Nanobody design against a putative lactoylglutathione lyase relative

The target is a putative enzyme from Actinomycetes, related to lactoylglutathione lyase.

Target sequence: MSRADSGTGGVQREVREGIVPKVTNLVIDCADLEVMAAFWGGLLGMKATDVSEDWLDLEPLGGNGPCLSFQRVPEGKTKKNRIHLDLGVPDVEAAGKRAESLGATPASPPMGDPSAPFRVWRDPEGNEFCLCTQT

Starting nanobody: QVQLQESGGGLVQAGGSLRLSCAASGSVSIPPTVTWYRQAPGKQREWVATMFKRGLPLYASSVEGRFTLSRDNAKNTVYLQMNSLKPEDTAVYYCNLRLGRENYWGQGTQVTVSS

Co-folded model of the target and the binder:
Amino acid sequence: MSRADSGTGGVQREVREGIVPKVTNLVIDCADLEVMAAFWGGLLGMKATDVSEDWLDLEPLGGNGPCLSFQRVPEGKTKKNRIHLDLGVPDVEAAGKRAESLGATPASPPMGDPSAPFRVWRDPEGNEFCLCTQT
Amino acid sequence: QVQLQESGGGLVQAGGSLRLSCAASGSVSIPPTVTWYRQAPGKQREWVATMFKRGLPLYASSVEGRFTLSRDNAKNTVYLQMNSLKPEDTAVYYCNLRLGRENYWGQGTQVTVSS
Repeated sequence: MSRADSGTGGVQREVREGIVPKVTNLVIDCADLEVMAAFWGGLLGMKATDVSEDWLDLEPLGGNGPCLSFQRVPEGKTKKNRIHLDLGVPDVEAAGKRAESLGATPASPPMGDPSAPFRVWRDPEGNEFCLCTQT
Repeated sequence: QVQLQESGGGLVQAGGSLRLSCAASGSVSIPPTVTWYRQAPGKQREWVATMFKRGLPLYASSVEGRFTLSRDNAKNTVYLQMNSLKPEDTAVYYCNLRLGRENYWGQGTQVTVSS
């Protein structure tokens, strides 16, 4: 109950009343909604919740966070991402094999502490993300 | 020029079934992405189901397990089989056909589910 109604009620009221913006979506621009939905939906175990002409939503991250969403755009990716997702897994090697079977490619060797490594991967459209050791 | 023909709507008792069709005609050289939407009176249009060009079907949670997409490539047609229909499925159903970068819309077909 560390965030109960002591001292912080102003911030909670401001969010409820719409004064402070709410992060509702993390949007990945892409060329192919089908490829991206199959990969990210498969990898995260998430279903689509809305699909339109150039837009697709998956279930909210962590159950109640922002939606992971895709927007089809005409331009391609030209440089590495300056925002990426870190995905915690108990076994980076096993998770990597699964990610590869879904269409990911490795972007780095395993890195960090050998007992708790991480590895950079690319999704089917070349966006970087990390598989990171977590218990 | 691609033309869309929706069909298969109608009046059905709760628990019944209908099959909607979205047929494309004209110069269609690859299977399109087909999306079904529905709009009940006084409500916003909502996504129902999508069949992507490579065959991945996706369903809204409200219809999953009851509605099934299928495709007949020879007829250039996508079907929405609607089983175990409920009164809340009552709406005008629209198909949208995505072919490359072009979008085509049907005029809508009424589905009415009576209790």

The target's site includes a helix bearing Leu33 and Glu34, a strand from Ala48 to Ser52, and Leu56 and Arg72 in other strands. Its loops contribute Asp32, Lys47, Glu53 and Asp54, making the surface largely acidic.

All structures, and all gains and losses described here, are computed rather than measured. Numbering is sequential along each chain and follows no antibody scheme. Every substitution is in the binder and is made on the best design so far.

1. What happens with leucine 58 to phenylalanine and tyrosine 59 to leucine in CDR2, plus arginine 98 to tyrosine in CDR3? Predicted affinity falls. Originally, Leu58 rests on target Ala48, Tyr59 grazes it, and Arg98 forms a salt bridge with target Asp54. The mutant has no reliable pose, so its contacts are unknown. Losing the charge pair may contribute.

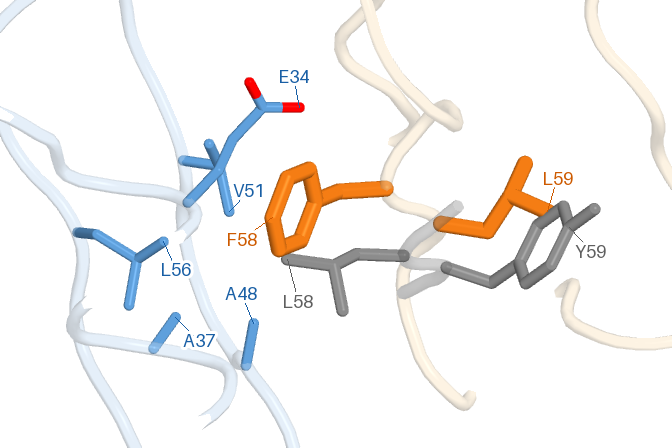
Leu58 to Phe and Tyr59 to Leu near target Ala48 and Val51, with old side chains gray, new ones orange and target residues blue. These views use one predicted model apiece and draw its polar contacts as dashes; some don't hold up in repeat predictions, and the text doesn't count them.

2. How does CDR2 respond to arginine 54 to leucine, glycine 55 to leucine and leucine 56 to arginine? This mutant comes out behind in the prediction. All three original residues make backbone hydrogen bonds with target Glu34, and Arg54 also pairs with target Asp32 and Glu34. The new pose is uncertain, but an arginine two places along apparently cannot rescue the altered turn.

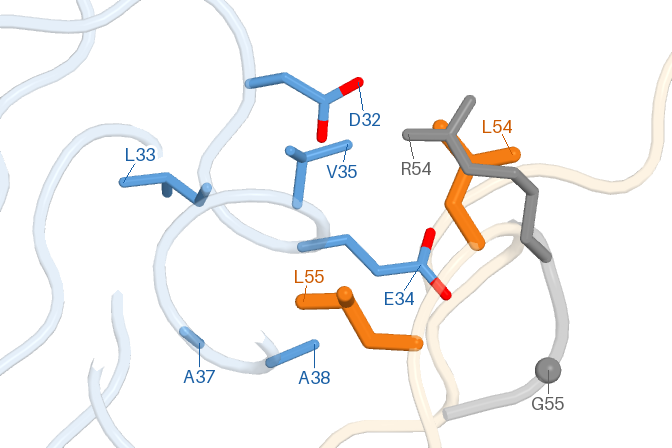
Arg54 to Leu and Gly55 to Leu, overlaid on the earlier pose near target Asp32 and Glu34.

3. What follows from proline 32 to asparagine in CDR1 and asparagine 103 to glycine in CDR3? Predicted affinity falls. Binder Pro32 has no lasting target contact, while Asn103 lies against target Glu53. Both substitutions allow more backbone freedom, which could loosen the loops, though no dependable pose is available to confirm this.

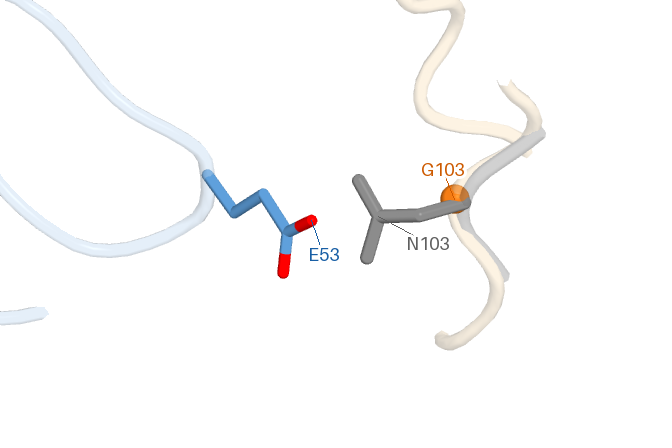
Asn103 to Gly, overlaid on the earlier pose beside target Glu53.

4. How do leucine 56 to asparagine in CDR2 and asparagine 96 to histidine in CDR3 fare? The pair comes out behind in the prediction, with its placement unresolved. Binder Leu56 lies against target Glu34, whereas Asn96 makes no steady contact. A shorter, polar side chain may cover the nonpolar stem of that glutamate less well.

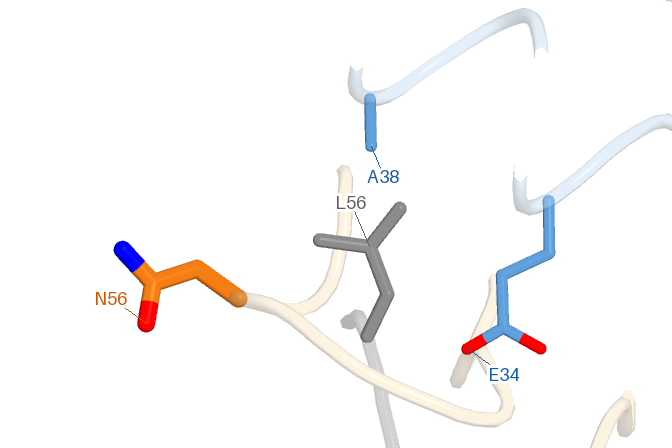
Leu56 to Asn, overlaid on the earlier pose near target Glu34 and Ala38.

5. Consider threonine 50 to aspartate and leucine 58 to methionine in CDR2, with arginine 98 to leucine in CDR3: what results? Predicted affinity falls, and no clear pose emerges. Thr50 and Leu58 normally sit on target Val51 and Ala48. Aspartate would bring charge to this nonpolar patch, and Leu98 cannot form a salt bridge with target Asp54. Either could be costly.

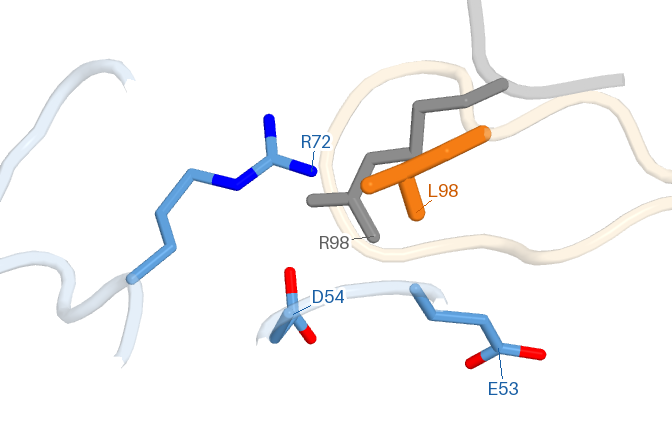
Arg98 to Leu, overlaid on the earlier pose near target Glu53, Asp54 and Arg72.

6. What about glycine 55 to aspartate and leucine 56 to valine in CDR2? The prediction puts this mutant behind, without settling on a pose. Both positions ordinarily hydrogen-bond to target Glu34 through the backbone. Aspartate might repel that acid or restrict a turn that glycine makes easily, and valine has less reach than leucine.

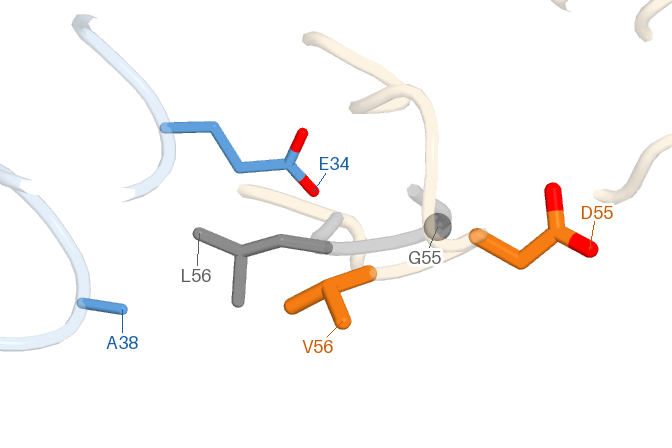
Gly55 to Asp and Leu56 to Val, overlaid on the earlier pose near target Glu34 and Ala38.

7. Where do valine 34 to threonine in CDR1, lysine 53 to serine in CDR2 and asparagine 103 to glycine in CDR3 leave the design? It comes out far ahead in the prediction and becomes the best design so far. Binder position 34 has no steady contact before or after. Lys53 brushes target Asp32 and Glu34, while Ser53 brushes only Glu34. Gly103 gives up the contact with target Glu53, which binder Arg98 now engages in a salt bridge. That rearrangement may help, but the substituted residues' own contacts do not explain the gain. Since Gly103 also appears in mutant 3, it is no guarantee of improvement. All three substitutions carry forward.

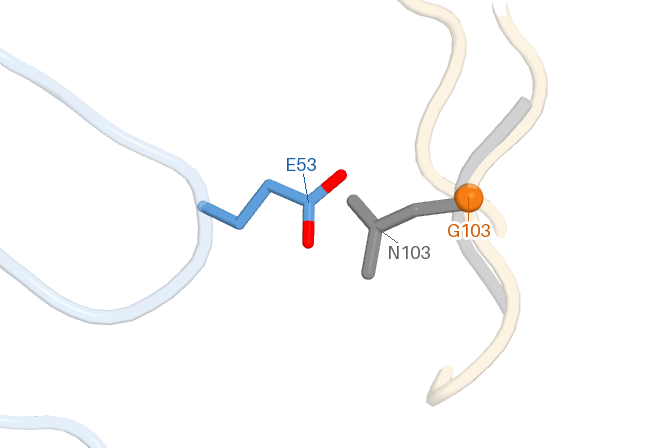
Asn103 to Gly beside target Glu53.

8. What is the effect of leucine 56 to phenylalanine in CDR2, with asparagine 96 to arginine and arginine 98 to histidine in CDR3? Predicted affinity falls sharply, and the pose becomes uncertain. Histidine is shorter than arginine and mostly neutral, so it is unlikely to keep the salt bridges to target Glu53 and Asp54. Arg96 evidently does not compensate, and Phe56 may also fit poorly against target Glu34.

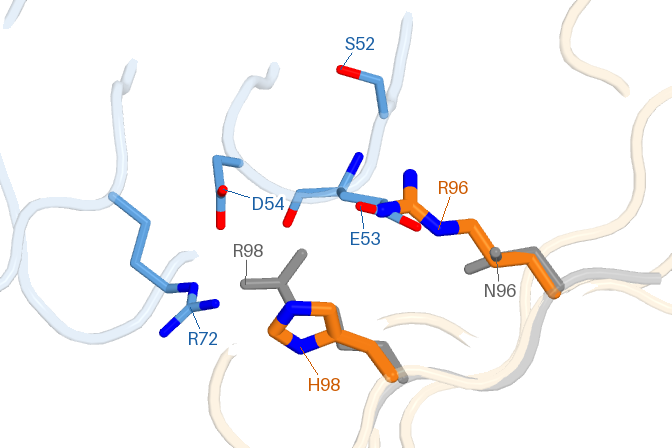
Arg98 to His and Asn96 to Arg, overlaid on the earlier pose near target Glu53 and Asp54.

9. How does the prediction treat serine 53 to glycine, arginine 54 to isoleucine and leucine 56 to serine, all in CDR2? They come out far behind, with no trustworthy pose. Ser53 has only a glancing contact to lose. Isoleucine, however, cannot replace Arg54's salt bridges to target Asp32 and Glu34, and serine offers little of leucine's packing surface, so these are the likelier causes.

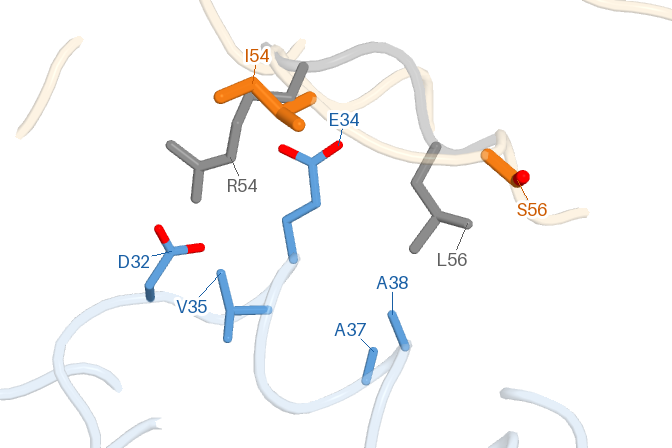
Arg54 to Ile and Leu56 to Ser, overlaid on the earlier pose near target Asp32, Glu34 and Ala38.

10. What comes of serine 53 to asparagine in CDR2 and arginine 98 to alanine in CDR3? Predicted affinity falls steeply, leaving the placement unclear. Ser53 only skims target Glu34, whereas Arg98 pairs with target Glu53 and Asp54. Removing the arginine's charge and reach is the more plausible explanation, although it is not tested alone.

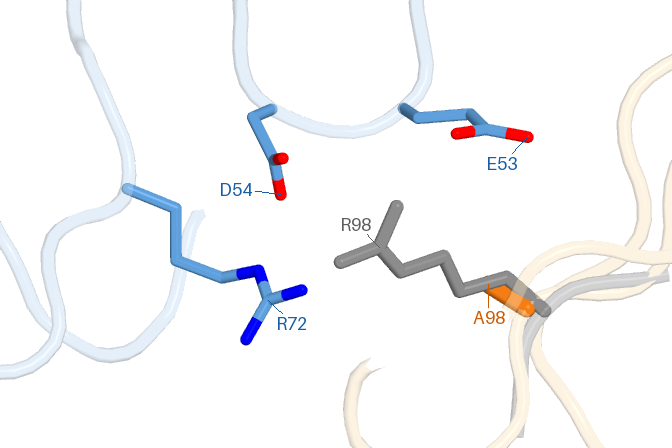
Arg98 to Ala, overlaid on the earlier pose near target Glu53, Asp54 and Arg72.

11. How do threonine 50 to glycine and phenylalanine 52 to leucine in CDR2 combine with glycine 100 to arginine in CDR3? The mutant lands far behind in the prediction and lacks a reliable pose. Thr50 covers target Val51, and Phe52 nestles against target Leu33, Glu34 and Leu56, so smaller residues may leave gaps. Gly100's backbone hydrogen-bonds to target Arg72, which an added arginine could repel.

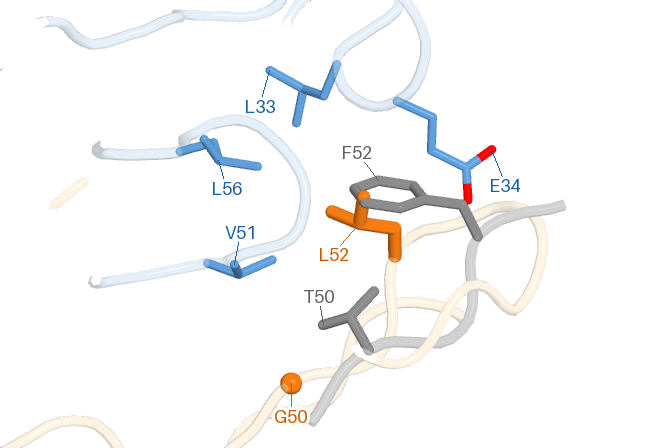
Phe52 to Leu and Thr50 to Gly near target Leu33, Val51 and Leu56.

12. What do phenylalanine 52 to asparagine, arginine 54 to tyrosine and tyrosine 59 to methionine do in CDR2? Predicted affinity falls a long way, and no pose is well defined. Asparagine is a poor match for the target leucines beside Phe52, and tyrosine lacks the charge that pairs Arg54 with target Asp32 and Glu34. Tyr59, only lightly touching target Ala48, probably matters less.

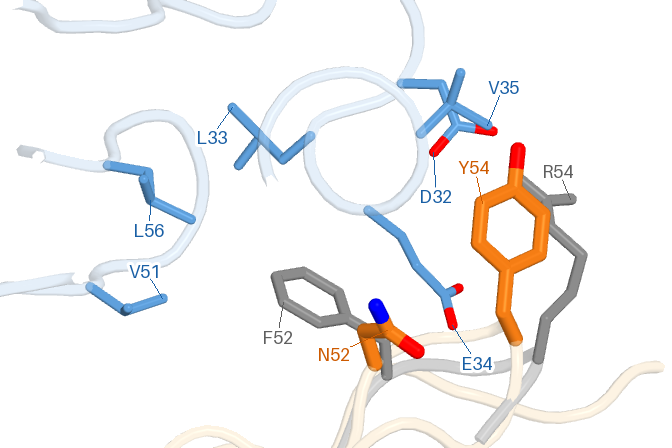
Arg54 to Tyr and Phe52 to Asn, overlaid on the earlier pose near target Asp32, Leu33 and Glu34.

13. What is the result of phenylalanine 52 to histidine in CDR2 and arginine 98 to glutamate in CDR3? They come out far behind in the prediction, with an unresolved pose. Histidine keeps a ring near target Leu33, but a smaller, more polar one. Glutamate would avoid Arg98's like-charge encounter with target Arg72, yet face target Glu53 and Asp54, probably a bad exchange.

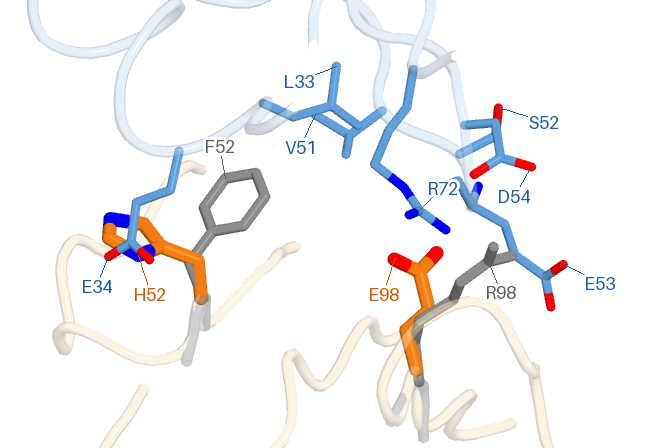
Phe52 to His and Arg98 to Glu, overlaid on the earlier pose near target Leu33, Glu53, Asp54 and Arg72.

14. How do glycine 55 to isoleucine, leucine 56 to glycine and leucine 58 to isoleucine perform in CDR2? Predicted affinity falls heavily, and the binder cannot be placed with confidence. A branched residue at 55 may distort the backbone that holds target Glu34, while Gly56 has no side chain to lay against it. Isoleucine could also sit differently from Leu58 on target Ala48.

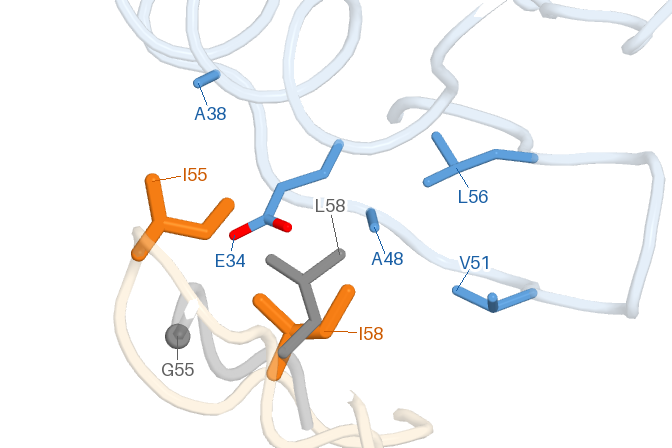
Leu58 to Ile and Gly55 to Ile near target Glu34, Ala38 and Ala48.

15. What happens with proline 57 to glutamate in CDR2 and arginine 101 to aspartate in CDR3? Predicted affinity rises, and both substitutions are kept. Position 57 makes no lasting contact in either form. Arg101 only grazes target Pro74, whereas Asp101 forms a salt bridge with target Arg72. Binder Asn96 also comes to rest against target Glu53. The new charge pair is the likeliest benefit, though an effect of Glu57 cannot be excluded.

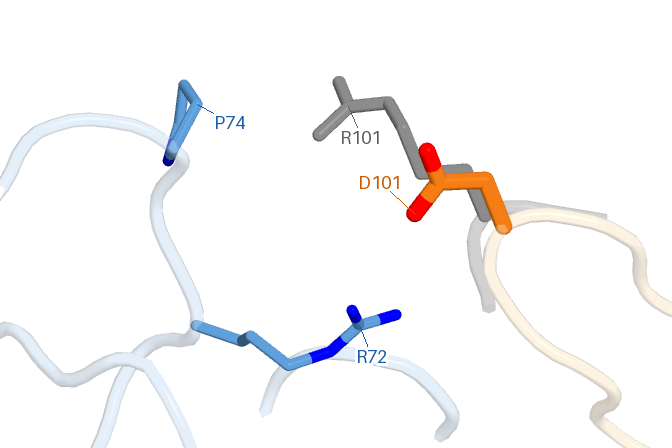
Arg101 to Asp near target Arg72 and Pro74.

Mutant 15 is the best design overall, far ahead of the start in the prediction and with a confidently modelled interface. It carries Thr34, Ser53, Glu57, Asp101 and Gly103.

Final nanobody: QVQLQESGGGLVQAGGSLRLSCAASGSVSIPPTTTWYRQAPGKQREWVATMFSRGLELYASSVEGRFTLSRDNAKNTVYLQMNSLKPEDTAVYYCNLRLGDEGYWGQGTQVTVSS

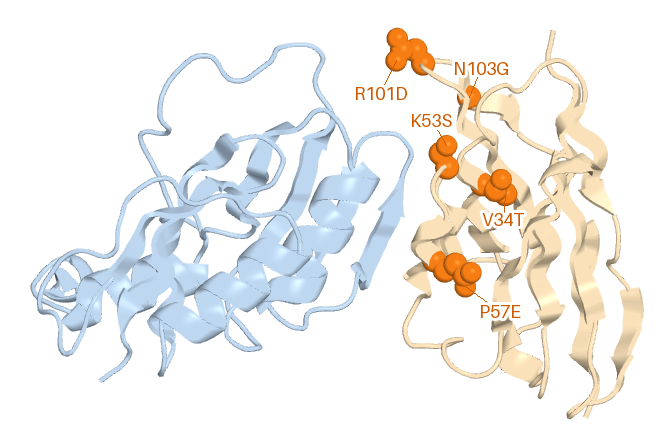
The final complex, with the target pale blue, the binder pale orange and side chains that differ from the start as orange spheres.

What does this target want from a binder? At its helix, the predictions favor aromatic Phe52 against the target leucines, positive Arg54 beside Asp32 and Glu34, and Gly55 and nonpolar Leu56 completing the turn around Glu34. Along the target's strand, they favor keeping uncharged Trp47, Thr50 and Leu58 over Ala48 to Val51. The framework residues, never varied here, also include Tyr37, which hydrogen-bonds to the backbone of target Val51, and Glu64, which pairs with target Lys47.

In CDR3, the predictions favor matching charge locally: Arg98 for target Glu53 and Asp54, polar Asn96 beside Glu53, and Asp101 for target Arg72. They disfavor removing either interface arginine, shrinking Phe52, or replacing Gly55 or Leu56 of the binder. Because every mutant combines substitutions, these preferences remain inferences, with the predicted gains coming from changes around an intact set of central contacts.